Designing a minibinder for a putative bacterial hydrolase

How can a small protein satisfy exposed backbone, oily side chains and charges all at once? This site on a putative bacterial hydrolase presents all three, and burying a polar group without a partner is costly. The structures and outcomes here are a model's predictions, not laboratory measurements.

The target sequence: MSIKLIAVDMDGTFLSDQKTYNRERFMAQYQQMKAQGIRFVVASGNQYYQLISFFPEIANEIAFVAENGGWVVSEGKDVFNGELSKDAFATVVEHLLTRPEVEIIACGKNSAYTLKKYDDAMKTVAEMYYHRLEYVDNFDNLEDIFFKFGLNLSDELIPQVQKALHEAIGDIMVPVHTGNGSIDLIIPGVHKANGLRQLQKLWRIDDSEVVVFGDGGKRY

The starting binder, 91 residues long: MIIEKRIELIRDPEEGKITLDFYENGKKVSTAEQSLKNENKLVFPDDEGFFLFAAREEIVKVMEKEGWEALDLDIDEEKNKNTYTFRRVEQ

Modelled complex:
């Protein structure tokens, strides 16, 4: 039995605290994987446009399970994306706007969107993670395909806000705690494991031929 | 500075899986999950964000090549668990 796919969950383990890795050593190992017919897959909650910046030489030859599985790209071509209906998007936005403790980022295929009224500190942090980011007055009449929301709030509020979101809108989007002061809303069933399965189907790779490498608390 | 790394290798025959959990100085830092059928070519991380390949019985040899000193190997056959402990001095 041979390995044909290595999936790396990059949330918290692949990159240093300064979001770097030893590119020369990685590229040498990547060439060895490629020569053995092993596909390399990057999985993350992060924006696709940020993820490709970590792999400038090979972004168009590897695969990404981006946006917590909301957008799957292989060799620069779309494989799968989630899509909220306009009514579902509006319902979620309406609820989120009743929560002043929550800063909202709507994650779309063309860009992420956040409100101009948020302070500069929030915007500076957001620009580190969202390499395509638009500042808008409101979320009305945006023309995009939306598959995720990123929510920023203080750490101490996360348990009660996550529970409240699950009760209020959990049938539309599932709240997932993603780290310090952060909750993602994902479309039900549109998660990293689903995204990886899309690539396995595309390449006809069996589960026994896959290695999943993640941070210390997550399993697919 | 002395760094301790612990690797817990857990076999699950019922699910057909093998899991490697990685600890640095007592803190779990990563995990790798794959089919039990692939225990002759396990994949696990190194310190620089790369992948090391080893047969299960060669884990100590591979880690020693990466500069780690093997301190202990505990085999718990009732729990299907091998625990490897290593240390390395960093400047």
């Amino acid at each position: 039995m041979s390995i044909k796919l290595i999936a790396v969950d990059m949330d918290g383990t692949f990159l240093s605290d300064q979001k770097t890795y030893n590119r020369e050593r990685f590229m040498a190992q990547y060439q060895q994987m490629k020569a053995q017919g092993i596909r390399f897959v990057v999985a993350s909650g992060n924006q696709y446009y940020q993820l490709i910046s970590f792999f400038p030489e090979i972004a168009n030859e590897i695969a990404f399970v981006a946006e917590n599985g909301g957008w799957v790209v292989s060799e620069g071509k779309d494989v799968f994306n989630g899509e909220l209906s306009k009514d579902a998007f509006a319902t979620v936005v309406e609820h989120l706007l009743t929560r002043p403790e929550v800063e909202i980022i709507a994650c779309g295929k063309n860009s992420a969107y956040t409100l101009k009224k948020y302070d500069d500190a929030m915007k500076t942090v957001a620009e580190m993670y969202y390499h395509r980011l638009e500042y808008v007055d409101n979320f009305d009449n945006l023309e995009d395909i939306f598959f995720k929301f990123g929510l920023n709030l203080s750490d101490e509020l996360i348990p009660q806000v996550q529970k409240a979101l699950h009760e209020a809108i959990g049938d539309i989007m599932v709240p997932v705690h993603t780290g310090n002061g952060s909750i993602d809303l994902i479309i039900p069933g549109v998660h990293k494991a689903n995204g990886l399965r899309q690539l396995q189907k595309l390449w006809r790779i069996d589960d026994s031929e896959v290695v999943v490498f993640g941070d210390g608390g997550k399993r697919y | 500075m002395i760094i301790e790394k612990r690797i817990e290798l857990i076999r699950d025959p019922e699910e057909g899986k093998i899991t490697l959990d990685f600890y640095e100085n007592g803190k779990k830092v990563s995990t790798a999950e794959q089919s039990l059928k692939n225990e002759n070519k396990l994949v696990f991380p190194d310190d620089e964000g790369f992948f090391l390949f080893a047969a299960r019985e060669e884990i100590v040899k591979v880690m020693e090549k990466e500069g780690w000193e093997a301190l202990d190997l505990d085999i718990d056959e009732e729990k299907n668990k091998n625990t490897y402990t290593f240390r390395r001095v960093e400047q």

As modelled, the binder's third strand pairs with target backbone at Val212 and Gly214, while its fourth and fifth strands lie near target Phe213 and the helix bearing Arg25. Every edit is to the binder, and each variant is compared with the reference, the best design so far.

1. Does changing glutamine 34 to tryptophan and aspartate 46 to leucine help or harm binding? It is predicted to harm it, so the start remains the reference. Gln34, on the third strand, rested against target Val211, and Asp46, on the fourth, formed a salt bridge with target Arg25. The variant cannot be placed reliably. Added bulk or the lost charge could be responsible.

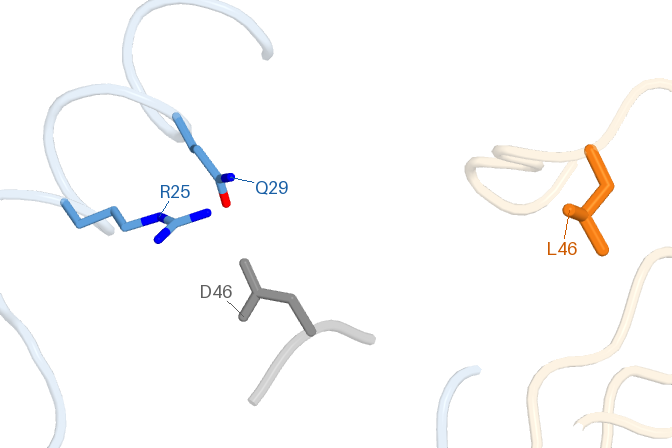
Aspartate 46 to leucine near target Arg25 and Gln29, overlaid on the earlier pose, with the old side chain gray, the new one orange and target residues blue. Dashes in these pictures mark polar contacts in a single prediction; a bond that most other predictions lack is treated as absent in the text.

2. Is binding preserved, improved or reduced after changing asparagine 40 to lysine, proline 45 to leucine and phenylalanine 50 to serine? Improved, the model predicts, and this becomes the reference. Loop position 40 has no steady contact either way. Leu45 keeps proline's contact with target Phe213 and may suit a strand better. On the fifth strand, Ser50 trades packing against target Asn22 and Phe26 for a hydrogen bond and packing with Arg25. No edit can be credited alone.

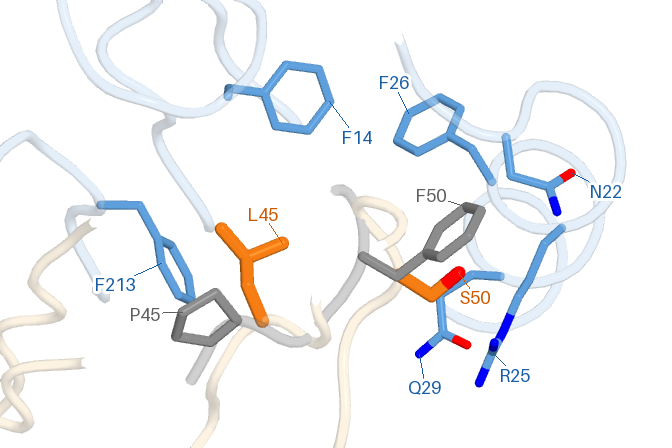
Phenylalanine 50 to serine and proline 45 to leucine, with target Asn22, Arg25, Phe26 and Phe213.

3. Would changing leucine 45 to glutamine, glutamate 48 to asparagine and phenylalanine 51 to leucine loosen the binder's grip? No, its predicted grip stays about the same, and the reference stands. Gln45 still meets target Phe213, but loop residue 48 loses its bonds to target Asn22 and Arg25. Phe51 filled a hydrophobic pocket including target Ile6, Val8, Met33, Phe40 and Phe213, whereas Leu51 reaches only Ile6. New contacts elsewhere, such as binder Val43 against target Ile3, may compensate.

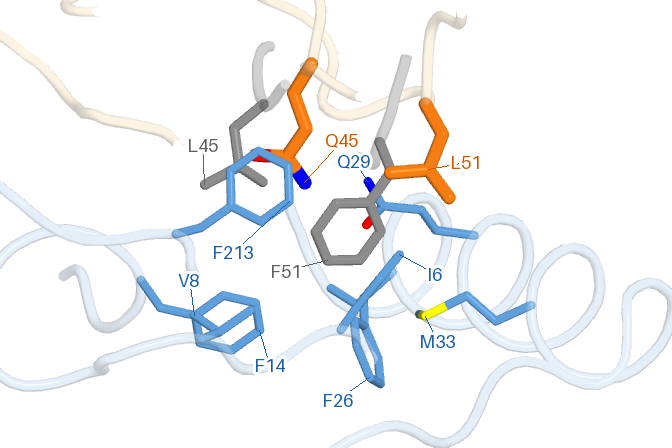
Phenylalanine 51 to leucine and leucine 45 to glutamine, with target Ile6, Val8, Met33 and Phe213.

4. Does returning serine 50 to phenylalanine help or harm? It helps predicted binding greatly, and the edit is kept. The ring gives up serine's hydrogen bond to lie against target Arg25 and Gln29, while binder Leu45 and Phe51 both gain contact with target Phe14. A broad surface seems to suit this spot, suggesting that the earlier gain came from Leu45 or Lys40.

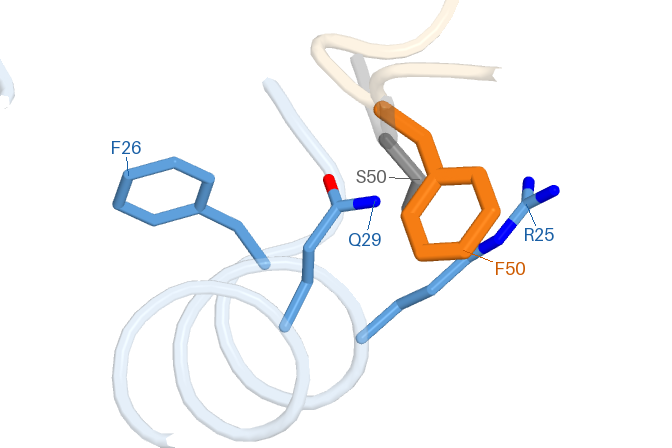
Serine 50 to phenylalanine, with target Arg25, Phe26 and Gln29.

5. Is binding preserved, improved or reduced by changing glutamate 24 to lysine and alanine 32 to serine? The prediction is improved, and both edits carry forward. Position 24, on the second strand, makes no lasting contact, and Ser32 sits against target Phe213 as alanine did. Binder Lys27 gains a salt bridge with target Asp17, but the third strand loses contacts at target Gly214 and Gly216. These shifts do not clearly explain the gain.

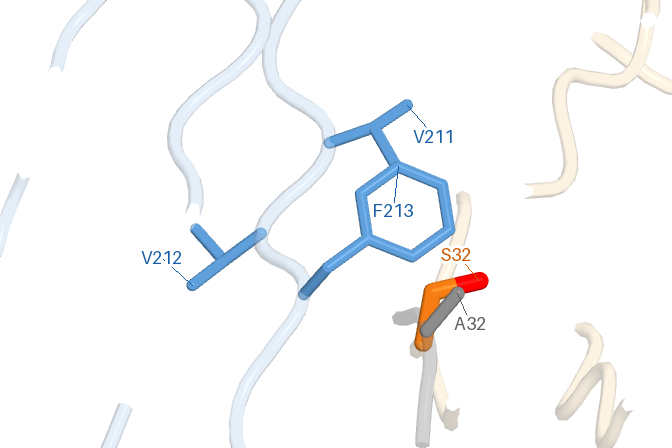
Alanine 32 to serine, with target Val211, Val212 and Phe213.

6. If threonine 31 changed to serine and phenylalanine 51 to isoleucine, would the binder lose grip? Yes, its predicted grip loosens sharply, and both edits are dropped. Position 31 loses its backbone hydrogen bond with target Gly214, and Ile51 is out of the pocket altogether. Serine favors strands less than threonine, and isoleucine is shorter than phenylalanine, so either could contribute.

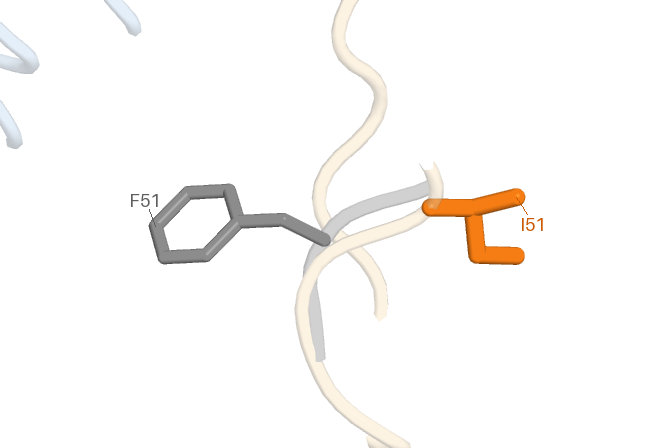
Phenylalanine 51 to isoleucine, with the earlier binder overlaid on the variant's pose.

7. Does changing serine 32 to isoleucine, lysine 37 to valine and lysine 41 to methionine help or harm? It harms predicted binding badly, leaving the reference unchanged. Ser32 lay against target Phe213, while loop residues Lys37 and Lys41 contacted target Met1 and Gln36, respectively. No dependable pose remains. Isoleucine may crowd the paired strands, though the loop edits could also matter.

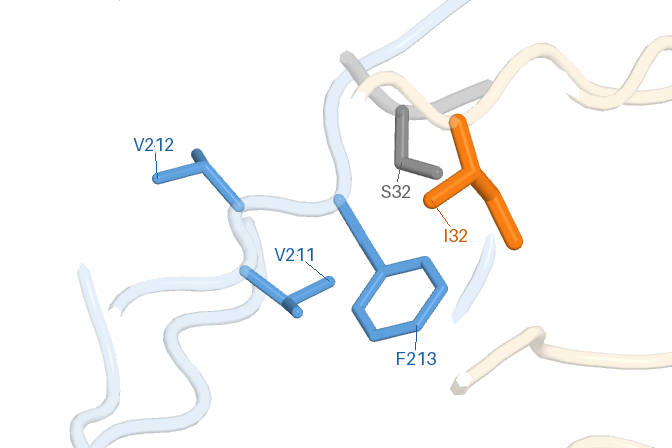
Serine 32 to isoleucine, with target Val211, Val212 and Phe213.

8. Is binding preserved, improved or reduced after changing serine 32 to lysine, leucine 45 to arginine and glutamate 48 to valine? Greatly reduced, by prediction, so none is kept. The model finds no convincing placement. Positions 32 and 45 both touched target Phe213, where long charged side chains would probably be costly to bury. Valine also cannot replace Glu48's salt bridge with target Arg25.

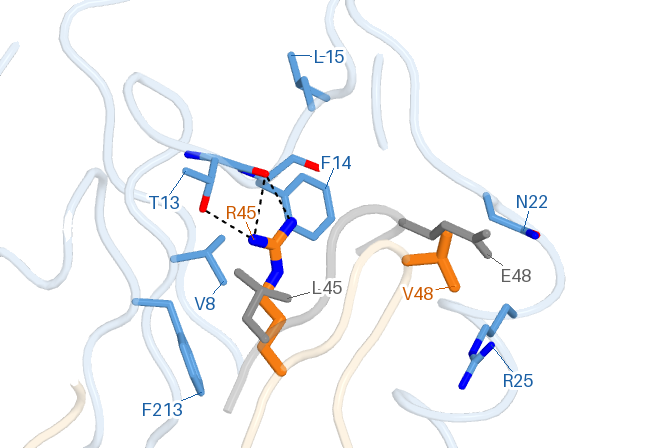
Leucine 45 to arginine and glutamate 48 to valine, with target Phe14, Asn22, Arg25 and Phe213.

9. Would changing only phenylalanine 51 to leucine loosen the grip? Yes, the modelled grip is much weaker, and Phe51 stays. Leucine still touches target Ile6, Gln29, Met33 and Phe213 but misses Val8, Phe14 and Phe40, suggesting an underfilled pocket. The same edit was tolerated in variant 3, with companion edits and an earlier reference, so its cost appears to depend on context.

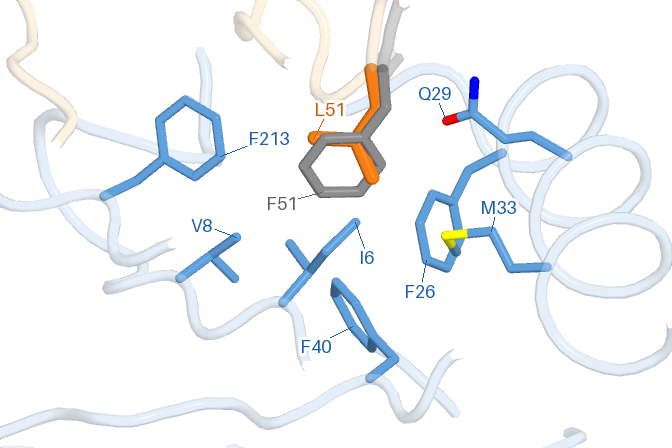
Phenylalanine 51 to leucine, with target Ile6, Val8, Met33, Phe40 and Phe213.

10. Does changing valine 29 to alanine, glutamate 33 to methionine and lysine 41 to leucine help or harm? It is predicted to help, giving a new reference. Val29 and Glu33 only grazed the target. Now Ala29 bonds backbone to backbone with target Gly216, and binder Met33 does so with target Val212 while packing against it. Leu41 loses lysine's hydrogen bond to target Gln36. Better strand pairing plausibly explains the combined gain.

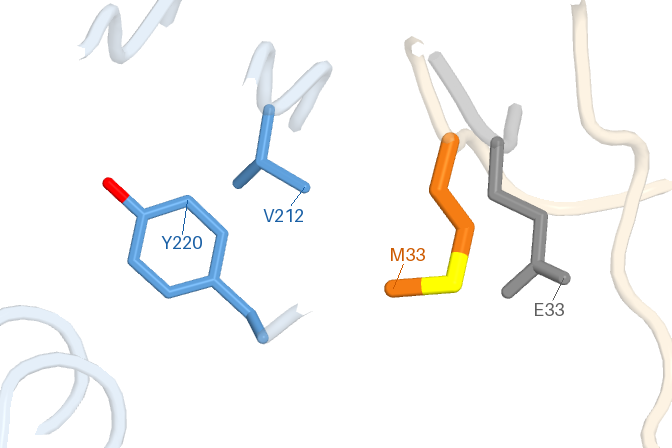
Glutamate 33 to methionine, with target Val212 and Tyr220.

11. Is binding preserved, improved or reduced by changing threonine 19 to isoleucine, phenylalanine 22 to lysine and lysine 28 to threonine? Predicted binding is much reduced, and the reference holds. Thr19 and Phe22, on the second strand, only brushed target Arg219 and Phe213, while Lys28 hydrogen-bonded to the backbone of target Gly216. The variant has no reliable pose. Losing that bond may matter, as may placing a charge where Phe22 could support the binder's fold.

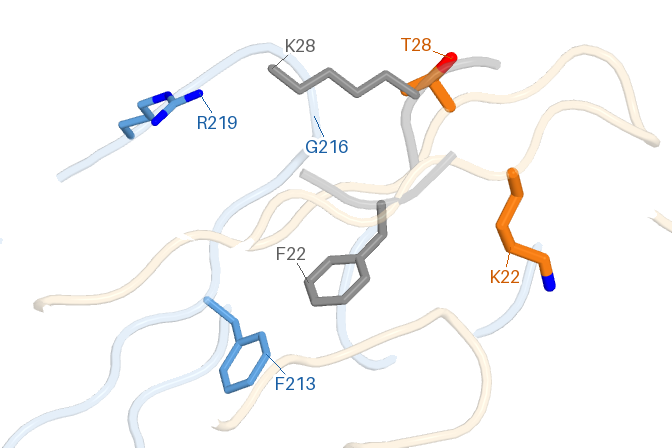
Lysine 28 to threonine and phenylalanine 22 to lysine, overlaid on the earlier pose, with target Phe213, Gly216 and Arg219.

12. If threonine 19 changed to valine and glutamate 66 to lysine, would the binder lose grip? Yes, its predicted grip loosens, so neither is kept. Position 19 gives up only a glancing contact. Glu66, on the binder's helix, formed a salt bridge with target Arg25 that lysine cannot make, so the charge reversal is the likelier cause.

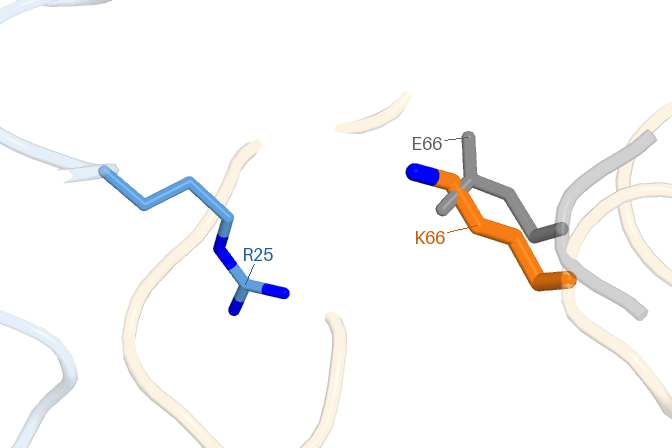
Glutamate 66 to lysine, with target Arg25.

13. Does changing aspartate 21 to serine, glutamine 34 to lysine and asparagine 38 to tyrosine help or harm? The predicted harm is large, and the variant is set aside. Asp21 paired with target Arg219, Gln34 packed against target Val211, and loop residue Asn38 hydrogen-bonded to the backbone of target Ser2 and Ser208. With no trustworthy pose, these possible losses cannot be separated.

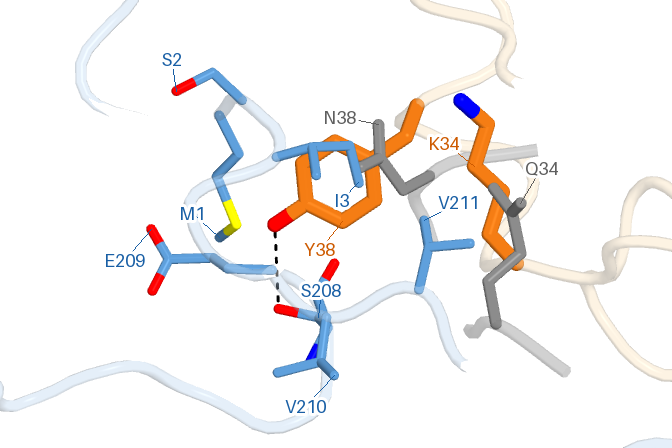
Asparagine 38 to tyrosine and glutamine 34 to lysine, with target Ser2, Ser208 and Val211.

14. Is binding preserved, improved or reduced after changing serine 30 to histidine and glycine 49 to phenylalanine? Sharply reduced, the model predicts, so the reference stays. Glycine hardly touched the target, whereas Phe49 packs against its Val8, Phe14, Phe26 and Phe40. Yet position 30 and binder Leu45 lose their packing against target Thr13, and binder Asn38 loses its bond to target Ser2. The added bulk may displace the surrounding interface.

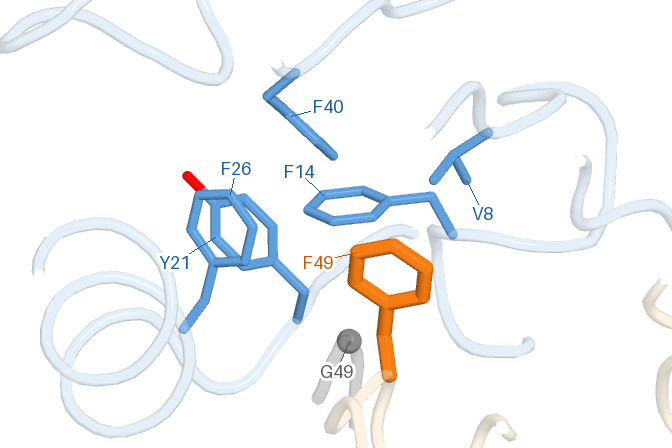
Glycine 49 to phenylalanine, with target Val8, Phe14, Phe26 and Phe40.

15. Would changing phenylalanine 44 to arginine loosen the grip? Yes, the predicted grip loosens greatly, and Phe44 stays. Both side chains merely skim target Phe213, so direct contact explains little. Elsewhere, binder Asp46 loses its salt bridge with target Arg25, and Glu48 its backbone bond with target Asn22. Phe44 may support the fourth strand from within the binder.

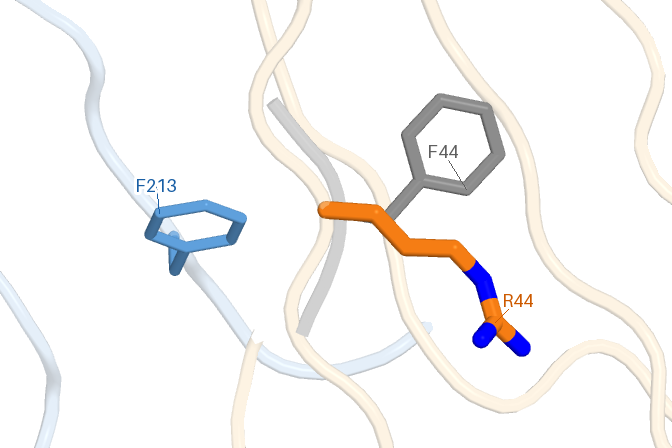
Phenylalanine 44 to arginine, with target Phe213.

The best design is variant 10, with a confidently modelled interface and far better predicted binding than the start. It carries Lys24, Ala29, Ser32, Met33, Lys40, Leu41 and Leu45, with Phe50 restored.

Its sequence: MIIEKRIELIRDPEEGKITLDFYKNGKKASTSMQSLKNEKLLVFLDDEGFFLFAAREEIVKVMEKEGWEALDLDIDEEKNKNTYTFRRVEQ

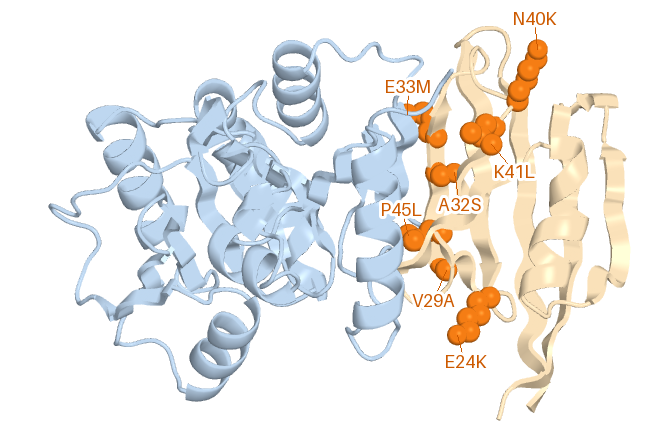
The final complex, with the target pale blue, the binder pale orange and side chains that differ from the start as orange spheres.

What does this target want? The predictions favor a binder strand whose Ala29, Thr31 and Met33 pair with target backbone at Gly216, Gly214 and Val212, with a small side chain at 32. They favor Phe51 in the hydrophobic pocket, Phe50 against target Arg25 and Gln29, and Leu45 against target Phe14 and Phe213. Around these, the best design keeps acidic Asp46 and Glu66 at target Arg25, Asp21 at target Arg219, and hydrogen bonds from Lys28, Asn38 and Glu48.

The predictions argue against shrinking Phe51 or Phe50, or replacing Phe44 with arginine. Less certainly, because those edits came in groups, they disfavor bulk at binder positions 30, 32 and 49, positive charge near target Phe213, and removing the acids that meet the target's arginines.